# An antibody Fv against bacterial 2'-deoxynucleoside 5'-phosphate N-hydrolase 1

A valine at the end of the last helix is the landmark of this site on a bacterial 2'-deoxynucleoside 5'-phosphate N-hydrolase 1. Both chains of the starting antibody reach it, and the footprint continues across a neighbouring strand to a loop and a short helix. Every structure and outcome here is computed, and no binding has been measured.

Target sequence: MKIYIAHSRGFDFRKELYDPIKNSSLAREHTFIFPHEKSEELFSSKDFFQNGCDLIIAEVSYPATGLGIELGWANMLKVPVVCIYKKDSILSGSLKAVTNTFLQYSDTSDLIDKITQAIQVN

Starting Fv: VH: QVQLVQSGAEVKKPGSSVKVSCKASGYTFTDNNIHWVRQAPGQGLEWIGVIYLRSGYTAYNQKFKGRATITADKSTSTAYMELSSLRSEDTAVYYCARPETPKGSLGTYLGVWGQGTLVTVSS VL: QIQLTQSPSSLSASVGDRVTITCSASSSILFLYWYQQKPGKAPKAWIYKNDKLASGVPSRFSGSGSGTDYTLTISSLQPEDFATYYCQQNPDITMTFGGGTKVEIK

Computed backbone of the complex, before any changes:
């Protein structure tokens, strides 16, 4: 599958999100798109959502306008969205209008388990 | 018309196994998941597990891990739940159910239910 | 592994009464669902996503709540509303049901 990792830039997403995925067996079985991996490149998420994106996994623990815009595009373009969030996070209510699928994770191992589940049900 | 039709009532002895069937009709079988839920006499609803038909992925309530096995036959649009090492506490009505929407989703409710299958475990 | 506690476990009420039943989660959840079940019948989906009525559910039913505390309310109880009501949530692939609230005629 071709999987887009949507997230806020308001946390250490390379350490907390990108690295765990890259170090997992999932990274050999699927193509993950990390939109902020290279700071000098702009990624056209809307174009990707229109052509070739199978699934969006959105880390939604940290609100951001750009994240909300991307999820709005995904919803309109009918790309499946799974939201993942840290235990005890307070989430924006508007996210419930974009997707019905929310998975809570407690640590790095559980993060990979929840991403695995998101893939298995899509 | 979306429908789930289950196999008939069964009487079993302790230590044996039971396999309940759930035949789906009125939709594309692989577009949805099938959950199994039981209810002992006078008791509440208890989730057993789920199968996702497109991937074959299964998950179980920890209480039933090692005893419950959920399978499916795509050629007959039929799901199965097998419970082994039966005890008297396993006497219950067993239901299959699927989400209201035909696409699998985690954040949804069980809108289509089978009629239930009474399994009685007695010595 | 979120536990759902329903209260009360049973109640007696008269036709026309306003009835409120509660479902409390052991930690914050996003979506809560309600089912109605009559004796000898499969459960029926009743309220979904906290406050939305399933198809065919009368407008005298409402759901409310957020976080850990949720309610199902019947504004004017009717004879056909005597049943057991279950709350349910699914924080991942698994499902958790509340213990049920039996609504009986007084």
């Amino acid at each position: 599958m071709k999987i887009y990792i949507a997230h806020s830039r308001g946390f250490d997403f390379r350490k907390e999100l990108y690295d765990p995925i890259k170090n997992s067996s999932l990274a050999r079985e699927h193509t993950f798109i990390f939109p902020h991996e290279k700071s000098e490149e702009l990624f056209s998420s809307k174009d990707f959502f229109q052509n070739g994106c199978d699934l969006i996994i959105a880390e939604v623990s940290y609100p951001a306008t750009g994240l909300g815009i991307e999820l709005g595009w995904a919803n309109m373009l009918k790309v499946p969205v799974v939201c993942i969030y840290k235990k005890d996070s307070i989430l924006s209510g508007s996210l419930k209008a974009v997707t019905n699928t929310f998975l809570q994770y407690s640590d790095t191992s559980d993060l990979i388990d929840k991403i695995t589940q998101a893939i298995q049900v899509n | 018309q979306v429908q789930l039709v289950q196999s008939g009532a069964e009487v079993k002895k302790p230590g044996s196994s039971v396999k309940v069937s759930c035949k789906a009709s009125g939709y594309t079988f692989t577009d949805n998941n099938i959950h199994w839920v039981r209810q002992a006499p006078g008791q509440g609803l208890e989730w057993i597990g789920v199968i996702y038909l497109r991937s074959g992925y299964t998950a179980y309530n920890q209480k039933f891990k090692g005893r419950a096995t959920i399978t499916a036959d795509k050629s007959t649009s039929t799901a199965y739940m097998e419970l082994s090492s039966l005890r008297s506490e396993d006497t219950a009505v067993y239901y299959c159910a699927r989400p209201e929407t035909p696409k699998g989703s985690l954040g949804t409710y069980l809108g289509v239910w089978g009629q239930g299958t009474l399994v009685t475990v007695s010595s | 592994q979120i536990q759902l506690t329903q209260s009360p476990s049973s109640l007696s009420a008269s036709v026309g009464d306003r009835v409120t039943i509660t479902c409390s989660a052991s930690s914050s959840i996003l979506f809560l669902y309600w089912y109605q079940q009559k004796p000898g019948k499969a459960p029926k989906a009743w309220i979904y996503k906290n406050d939305k009525l399933a198809s065919g559910v009368p407008s005298r039913f409402s759901g409310s709540g957020s976080g850990t505390d949720y309610t199902l309310t019947i504004s004017s109880l009717q004879p056909e509303d005597f049943a057991t009501y279950y709350c349910q949530q699914n924080p991942d692939i698994t499902m958790t049901f509340g213990g049920g609230t039996k609504v009986e005629i007084k």

HC and LC mark the antibody's heavy and light chains, each numbered sequentially, and residues without a prefix belong to the target. At the start, HC Tyr52, HC Leu106 and LC Ile93 surround Val121, while HC Ser55 and HC Tyr57 meet Gln120. LC Leu30 and LC Phe31 lie against Lys96 and Phe102, and LC Lys49 hydrogen-bonds to Asn100. Each step edits the incumbent, the best design so far, and is compared with it.

## The light-chain loops

Step 1 is LC S28G, at a CDR-L1 serine that only grazes Gln104. The predicted effect is neutral, and the incumbent stays. Glycine is just as marginal a contact, suggesting that the hydroxyl contributes little.

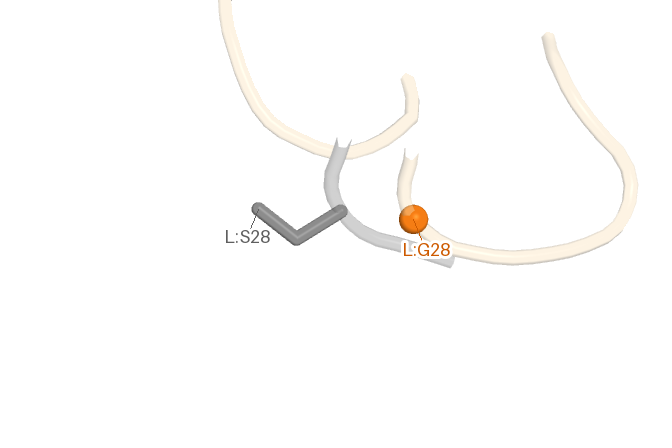
LC S28G, with the old side chain in gray and the new in orange; target residues, blue in the close-ups, are too distant to appear here. In every panel, a dashed line is a polar contact in that particular model; the text follows the consensus of the predictions, so the two can differ.

Step 2, LC I93L, changes the CDR-L3 isoleucine resting on Gln117 and Val121. The predicted effect is positive, making this the incumbent. Leucine keeps both partners and adds Leu103. Moving the branch one carbon outward probably fits the hydrophobic surface between strand and helix better.

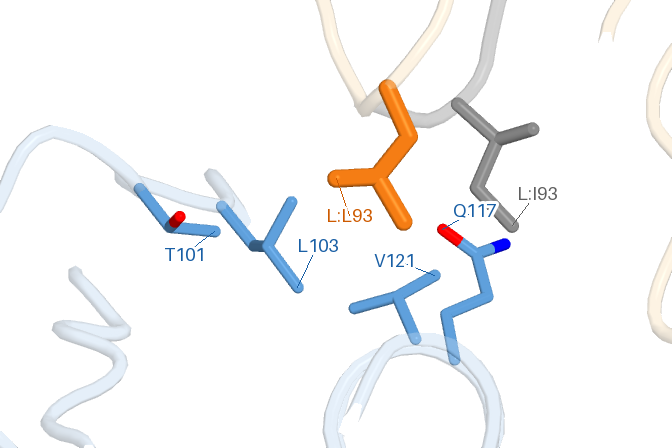
LC I93L beside Thr101, Leu103, Gln117 and Val121.

In step 3, LC K49T replaces the CDR-L2 lysine that hydrogen-bonds to Asn100 and, in this incumbent, the Lys96 backbone. The predicted effect is strongly negative, so lysine stays. Threonine hardly reaches either partner. LC Leu30 also loses Lys96 while gaining Tyr85, and LC Phe31 loses Asn100, so shortening this side chain seems to loosen its neighbours too.

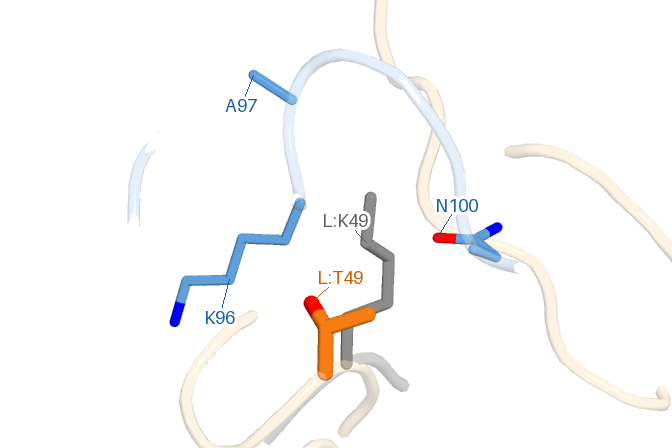
LC K49T near Lys96, Ala97 and Asn100.

## The terminal helix and the Phe102 patch

Step 4 combines HC R54T, HC S55L, LC L30M and LC L93R. HC Arg54 brushes Asn122, and HC Ser55 bonds to the Gln120 backbone. LC Leu30 touches Leu91, Lys96 and Phe102, while LC Leu93 covers Leu103, Gln117 and Val121. The set has a strongly negative predicted effect and is dropped. The antibody can no longer be placed reliably. A charge on a hydrophobic patch and a lost hydroxyl are plausible causes, but neither is isolated.

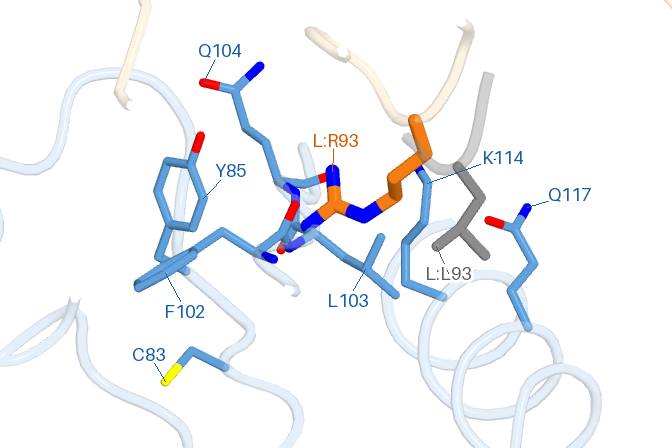
LC L93R laid onto the earlier pose, near Phe102, Leu103, Lys114 and Gln117.

Step 5 brings HC Y52V, HC Y57S, LC L30V and LC F31N. Both CDR-H2 tyrosines lie on Val121, HC Tyr57 also on Gln120, and the CDR-L1 pair shares Lys96 and Phe102. Here the predicted effect is strongly negative, and nothing is kept. No dependable pose emerges, perhaps because removing the aromatic rings strips packing from both sides of the site.

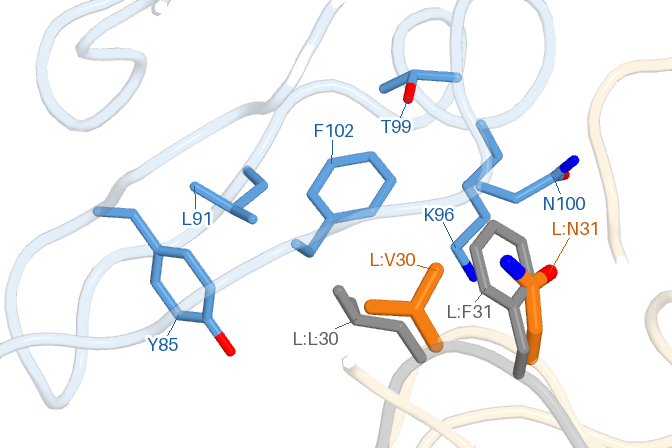
LC L30V and LC F31N laid onto the earlier pose, near Leu91, Lys96, Asn100 and Phe102.

## CDR-H3 and its surroundings

Step 6 makes HC P102I, HC S105D, LC K52E and LC P91K, all at residues without a consistent target contact. The predicted effect is positive, and all four carry forward. HC Asp105 now hydrogen-bonds to Asn100 and LC Lys91 to Gln104. HC Leu106 gains Asn122, while LC Leu30 loses Lys96. The new polar contacts may explain the gain, though no single edit can be credited.

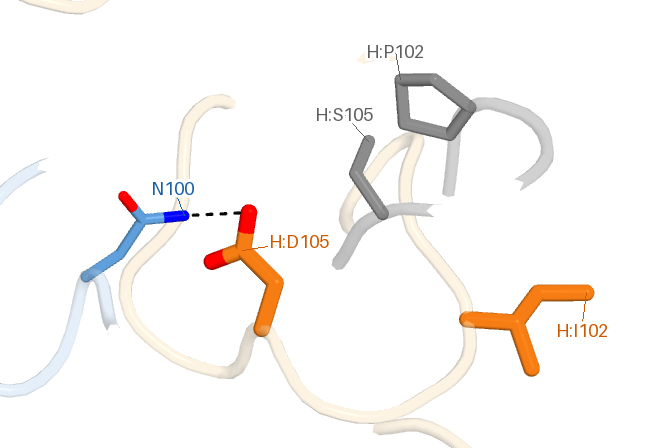
HC S105D and HC P102I with Asn100, the old binder laid onto the new pose.

Step 7 tries HC Y52M, HC Y57N, HC D105Y and LC F31L. These replace the tyrosines on Val121, the aspartate on Asn100, and the phenylalanine spanning Lys96, Asn100 and Phe102. With a strongly negative predicted effect, the variant is discarded. Its placement is uncertain. Methionine and leucine may be poor substitutes for flat rings, although the other edits could equally be responsible.

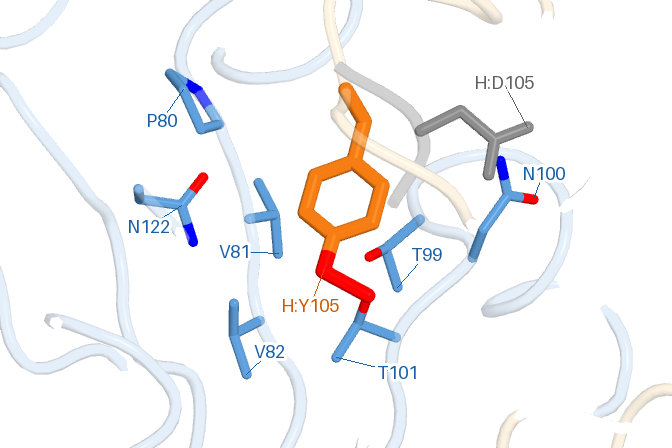
HC D105Y near Pro80, Val81, Thr99 and Asn100.

Step 8 pairs HC Y52R, at the tyrosine on Val121, with HC G107V, at a glycine skimming Asn100 and Thr101. The predicted effect is strongly negative, and the incumbent stands. There is no trustworthy pose to inspect. Arginine may suit the valine poorly, or a branched side chain may distort CDR-H3.

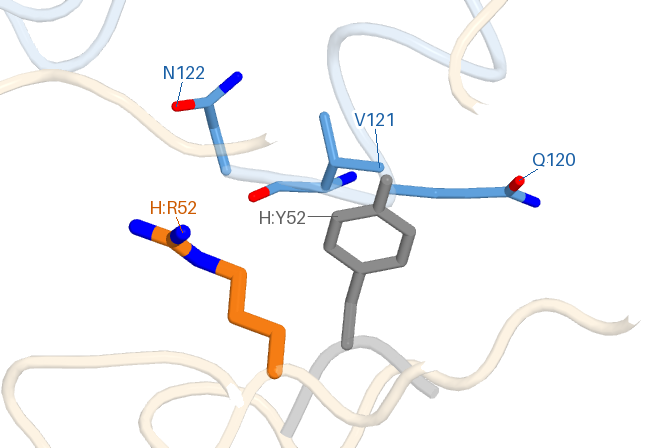
HC Y52R beside Gln120, Val121 and Asn122.

In step 9, HC D105K replaces the aspartate on Asn100, and LC L30M the leucine now touching Tyr85, Leu91 and Phe102. The pair has a positive predicted effect and joins the incumbent. HC Lys105 bonds to the Ala97 backbone, and LC Met30 lies against Lys96 and Phe102. HC Leu106 gains a backbone hydrogen bond to Asn100 but leaves Asn122, while LC Lys49 keeps only its hydrogen bond to Asn100. Lysine plausibly suits the exposed carbonyls at the end of the short helix, though methionine's share is unresolved.

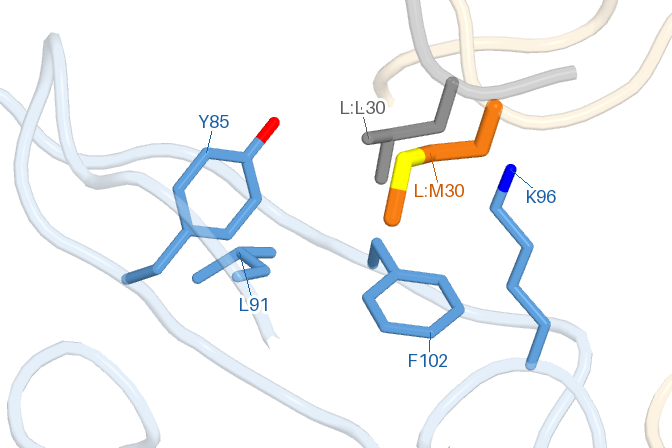
LC L30M among Tyr85, Leu91, Lys96 and Phe102.

## The Leu103 patch and the heavy-chain loops

Step 10 joins HC G104N, at a glycine passing lightly over Lys78 to Val81, with LC L93A, at the leucine on Leu103 and Val121. The predicted effect is strongly negative, and neither is retained. HC Asn104 meets Pro80, and LC Met30 and LC Lys49 gain contacts, but LC Ala93 only brushes Leu103 and Gln117. Lost hydrophobic packing is the likelier cause, although the glycine's flexibility may matter too.

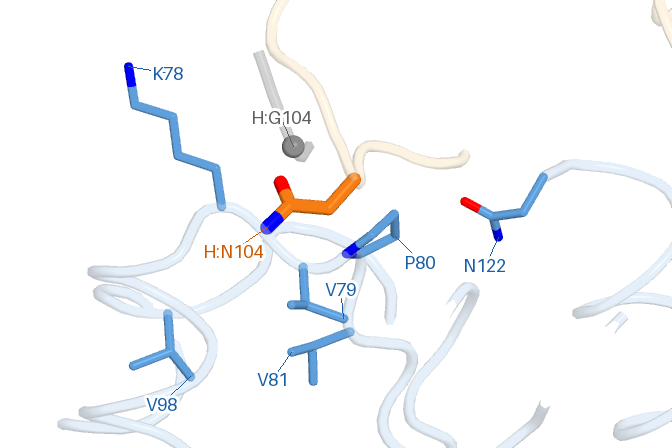
HC G104N beside Lys78, Val79, Pro80 and Val81.

Step 11 comprises HC K103G, HC K105S, LC M30K and LC L93T. HC Lys103 grazes Lys78, HC Lys105 bonds to Ala97, LC Met30 touches Lys96 and Phe102, and LC Leu93 touches Leu103 and Val121. A strongly negative predicted effect leaves the incumbent in place. No convincing complex is modelled, possibly because hydrophobic contacts turn polar and a positive charge arrives beside Lys96.

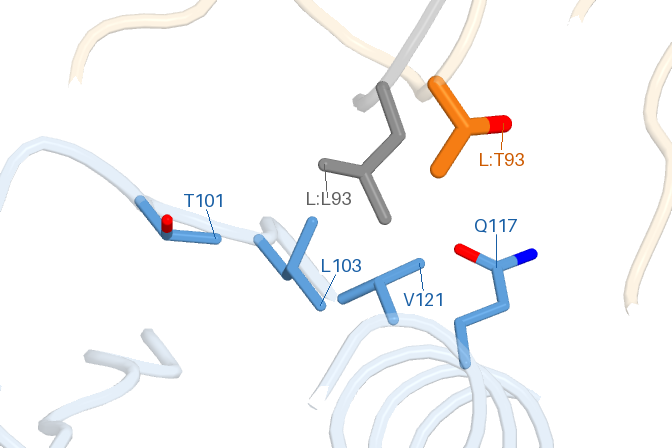
LC L93T laid onto the earlier pose, with Thr101, Leu103, Gln117 and Val121.

Step 12 introduces HC S55Y, HC K105L, HC T108V and LC L93D, at residues touching Gln120, Ala97, Asn100 and the Leu103–Val121 patch, respectively. The predicted effect is strongly negative, so these are set aside. The pose is unresolved. Burying aspartate would be costly, and leucine cannot supply lysine's hydrogen bond, but the contributions cannot be separated.

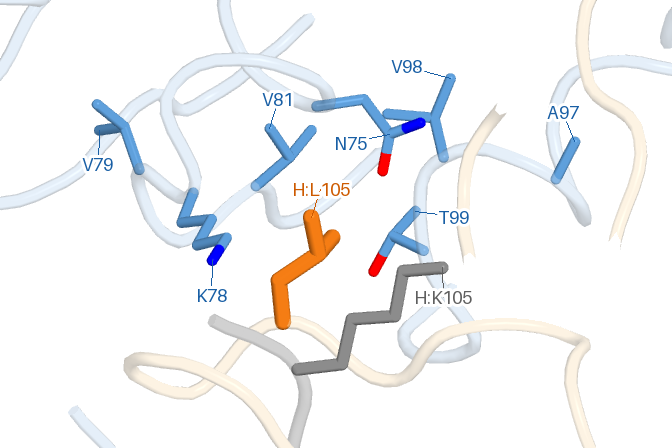
HC K105L near Asn75, Ala97, Val98 and Thr99.

## Around Lys96, Asn100 and Val121

Step 13 is LC K49Y alone, at the lysine bonded to Asn100. Its predicted effect is negative, and lysine remains. Tyrosine both bonds to Asn100 and lies against it, so the contacts do not explain the drop. Since threonine also fared poorly, a long, flexible, positive side chain may be preferred.

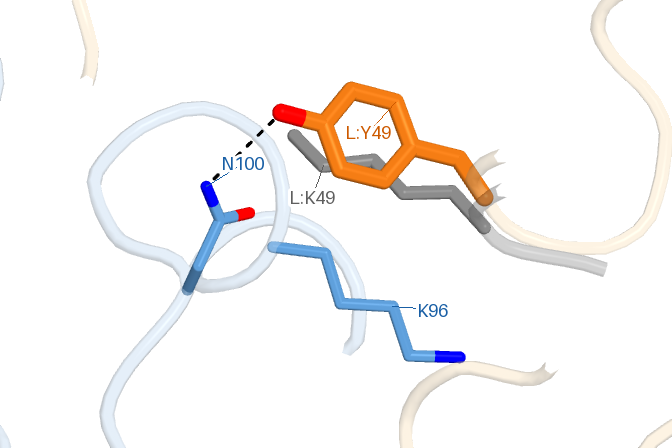
LC K49Y with Lys96 and Asn100.

In step 14, HC K105S and LC M30I replace the lysine on Ala97 and the methionine on Lys96 and Phe102. The predicted effect is negative, and both are dropped. Isoleucine keeps methionine's partners, but serine only skims Val98 to Asn100, and HC Leu106 loses its backbone bond to Asn100. Serine's short reach is a reasonable suspect.

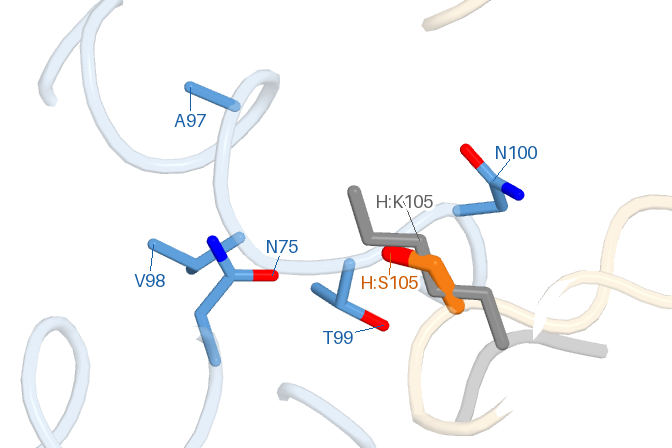
HC K105S near Ala97, Val98, Thr99 and Asn100.

Step 15 applies HC Y52I to the tyrosine on Val121 and LC M30V to the methionine on Lys96 and Phe102. Together they have a strongly negative predicted effect, and the incumbent holds. Both positions keep their partners, while HC Ser55 loses packing against Gln120 and LC Asp92 gains a backbone bond to Phe102. These changes hardly account for so large a fall. Beta-branched side chains may simply fit these surfaces less well.

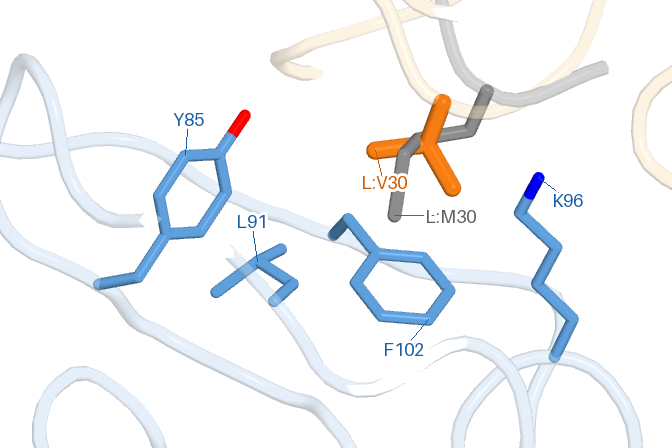
LC M30V among Tyr85, Leu91, Lys96 and Phe102.

Step 16, HC K105N, changes only the lysine bonded to Ala97. The predicted effect is negative, so lysine is kept. Asparagine bonds to Thr99 and the backbones of Val81 and Val98, and LC Lys49 regains the Lys96 backbone. However, HC Leu106 loses Val121 and its bond to Asn100, and HC Thr108 leaves Asn100. The local hydrogen bonds seem to come at the expense of the rest of CDR-H3.

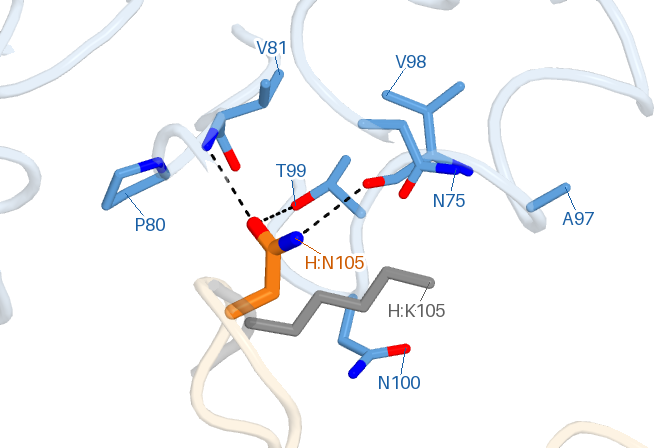
HC K105N near Val81, Ala97, Val98, Thr99 and Asn100.

## The whole interface

The best design overall comes from step 9. It carries HC P102I, HC S105K, LC L30M, LC K52E, LC P91K and LC I93L. Their combined predicted effect relative to the start is strongly positive, and the interface is modelled with moderate confidence.

Final Fv: VH: QVQLVQSGAEVKKPGSSVKVSCKASGYTFTDNNIHWVRQAPGQGLEWIGVIYLRSGYTAYNQKFKGRATITADKSTSTAYMELSSLRSEDTAVYYCARPETIKGKLGTYLGVWGQGTLVTVSS VL: QIQLTQSPSSLSASVGDRVTITCSASSSIMFLYWYQQKPGKAPKAWIYKNDELASGVPSRFSGSGSGTDYTLTISSLQPEDFATYYCQQNKDLTMTFGGGTKVEIK

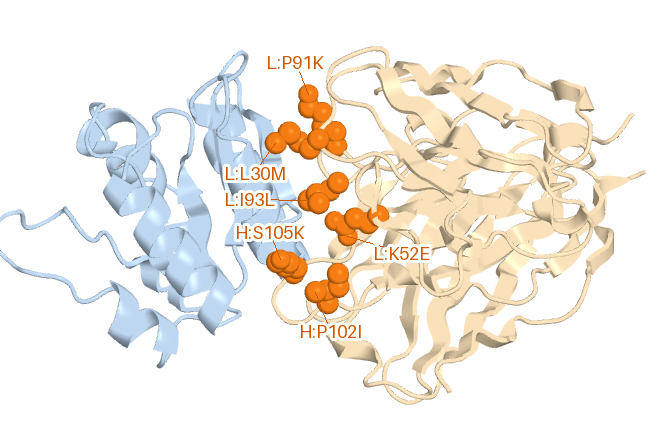
The final complex, with the target pale blue, the binder pale orange and side chains that differ from the start as orange spheres.

The predictions favor hydrophobic cover over Val121 and Leu103, with leucine at LC 93 alongside HC Tyr52, HC Tyr57 and the unvaried HC Leu106. The small HC Ser55 bonds to the adjacent Gln120 backbone, and LC Met30 and LC Phe31 cover Lys96 and Phe102. Apart from LC I93L, support for these choices comes from contacts and grouped edits.

Around Ala97 and Asn100, the predictions favor long, positively charged hydrogen-bond donors, with single edits supporting lysine at both HC 105 and LC 49. They disfavor variants that remove the aromatic rings, put a small or polar residue at LC 93, or shorten either lysine. They also give little reason to pursue extra hydrogen bonds where those cost CDR-H3 its hold on Asn100 and Val121.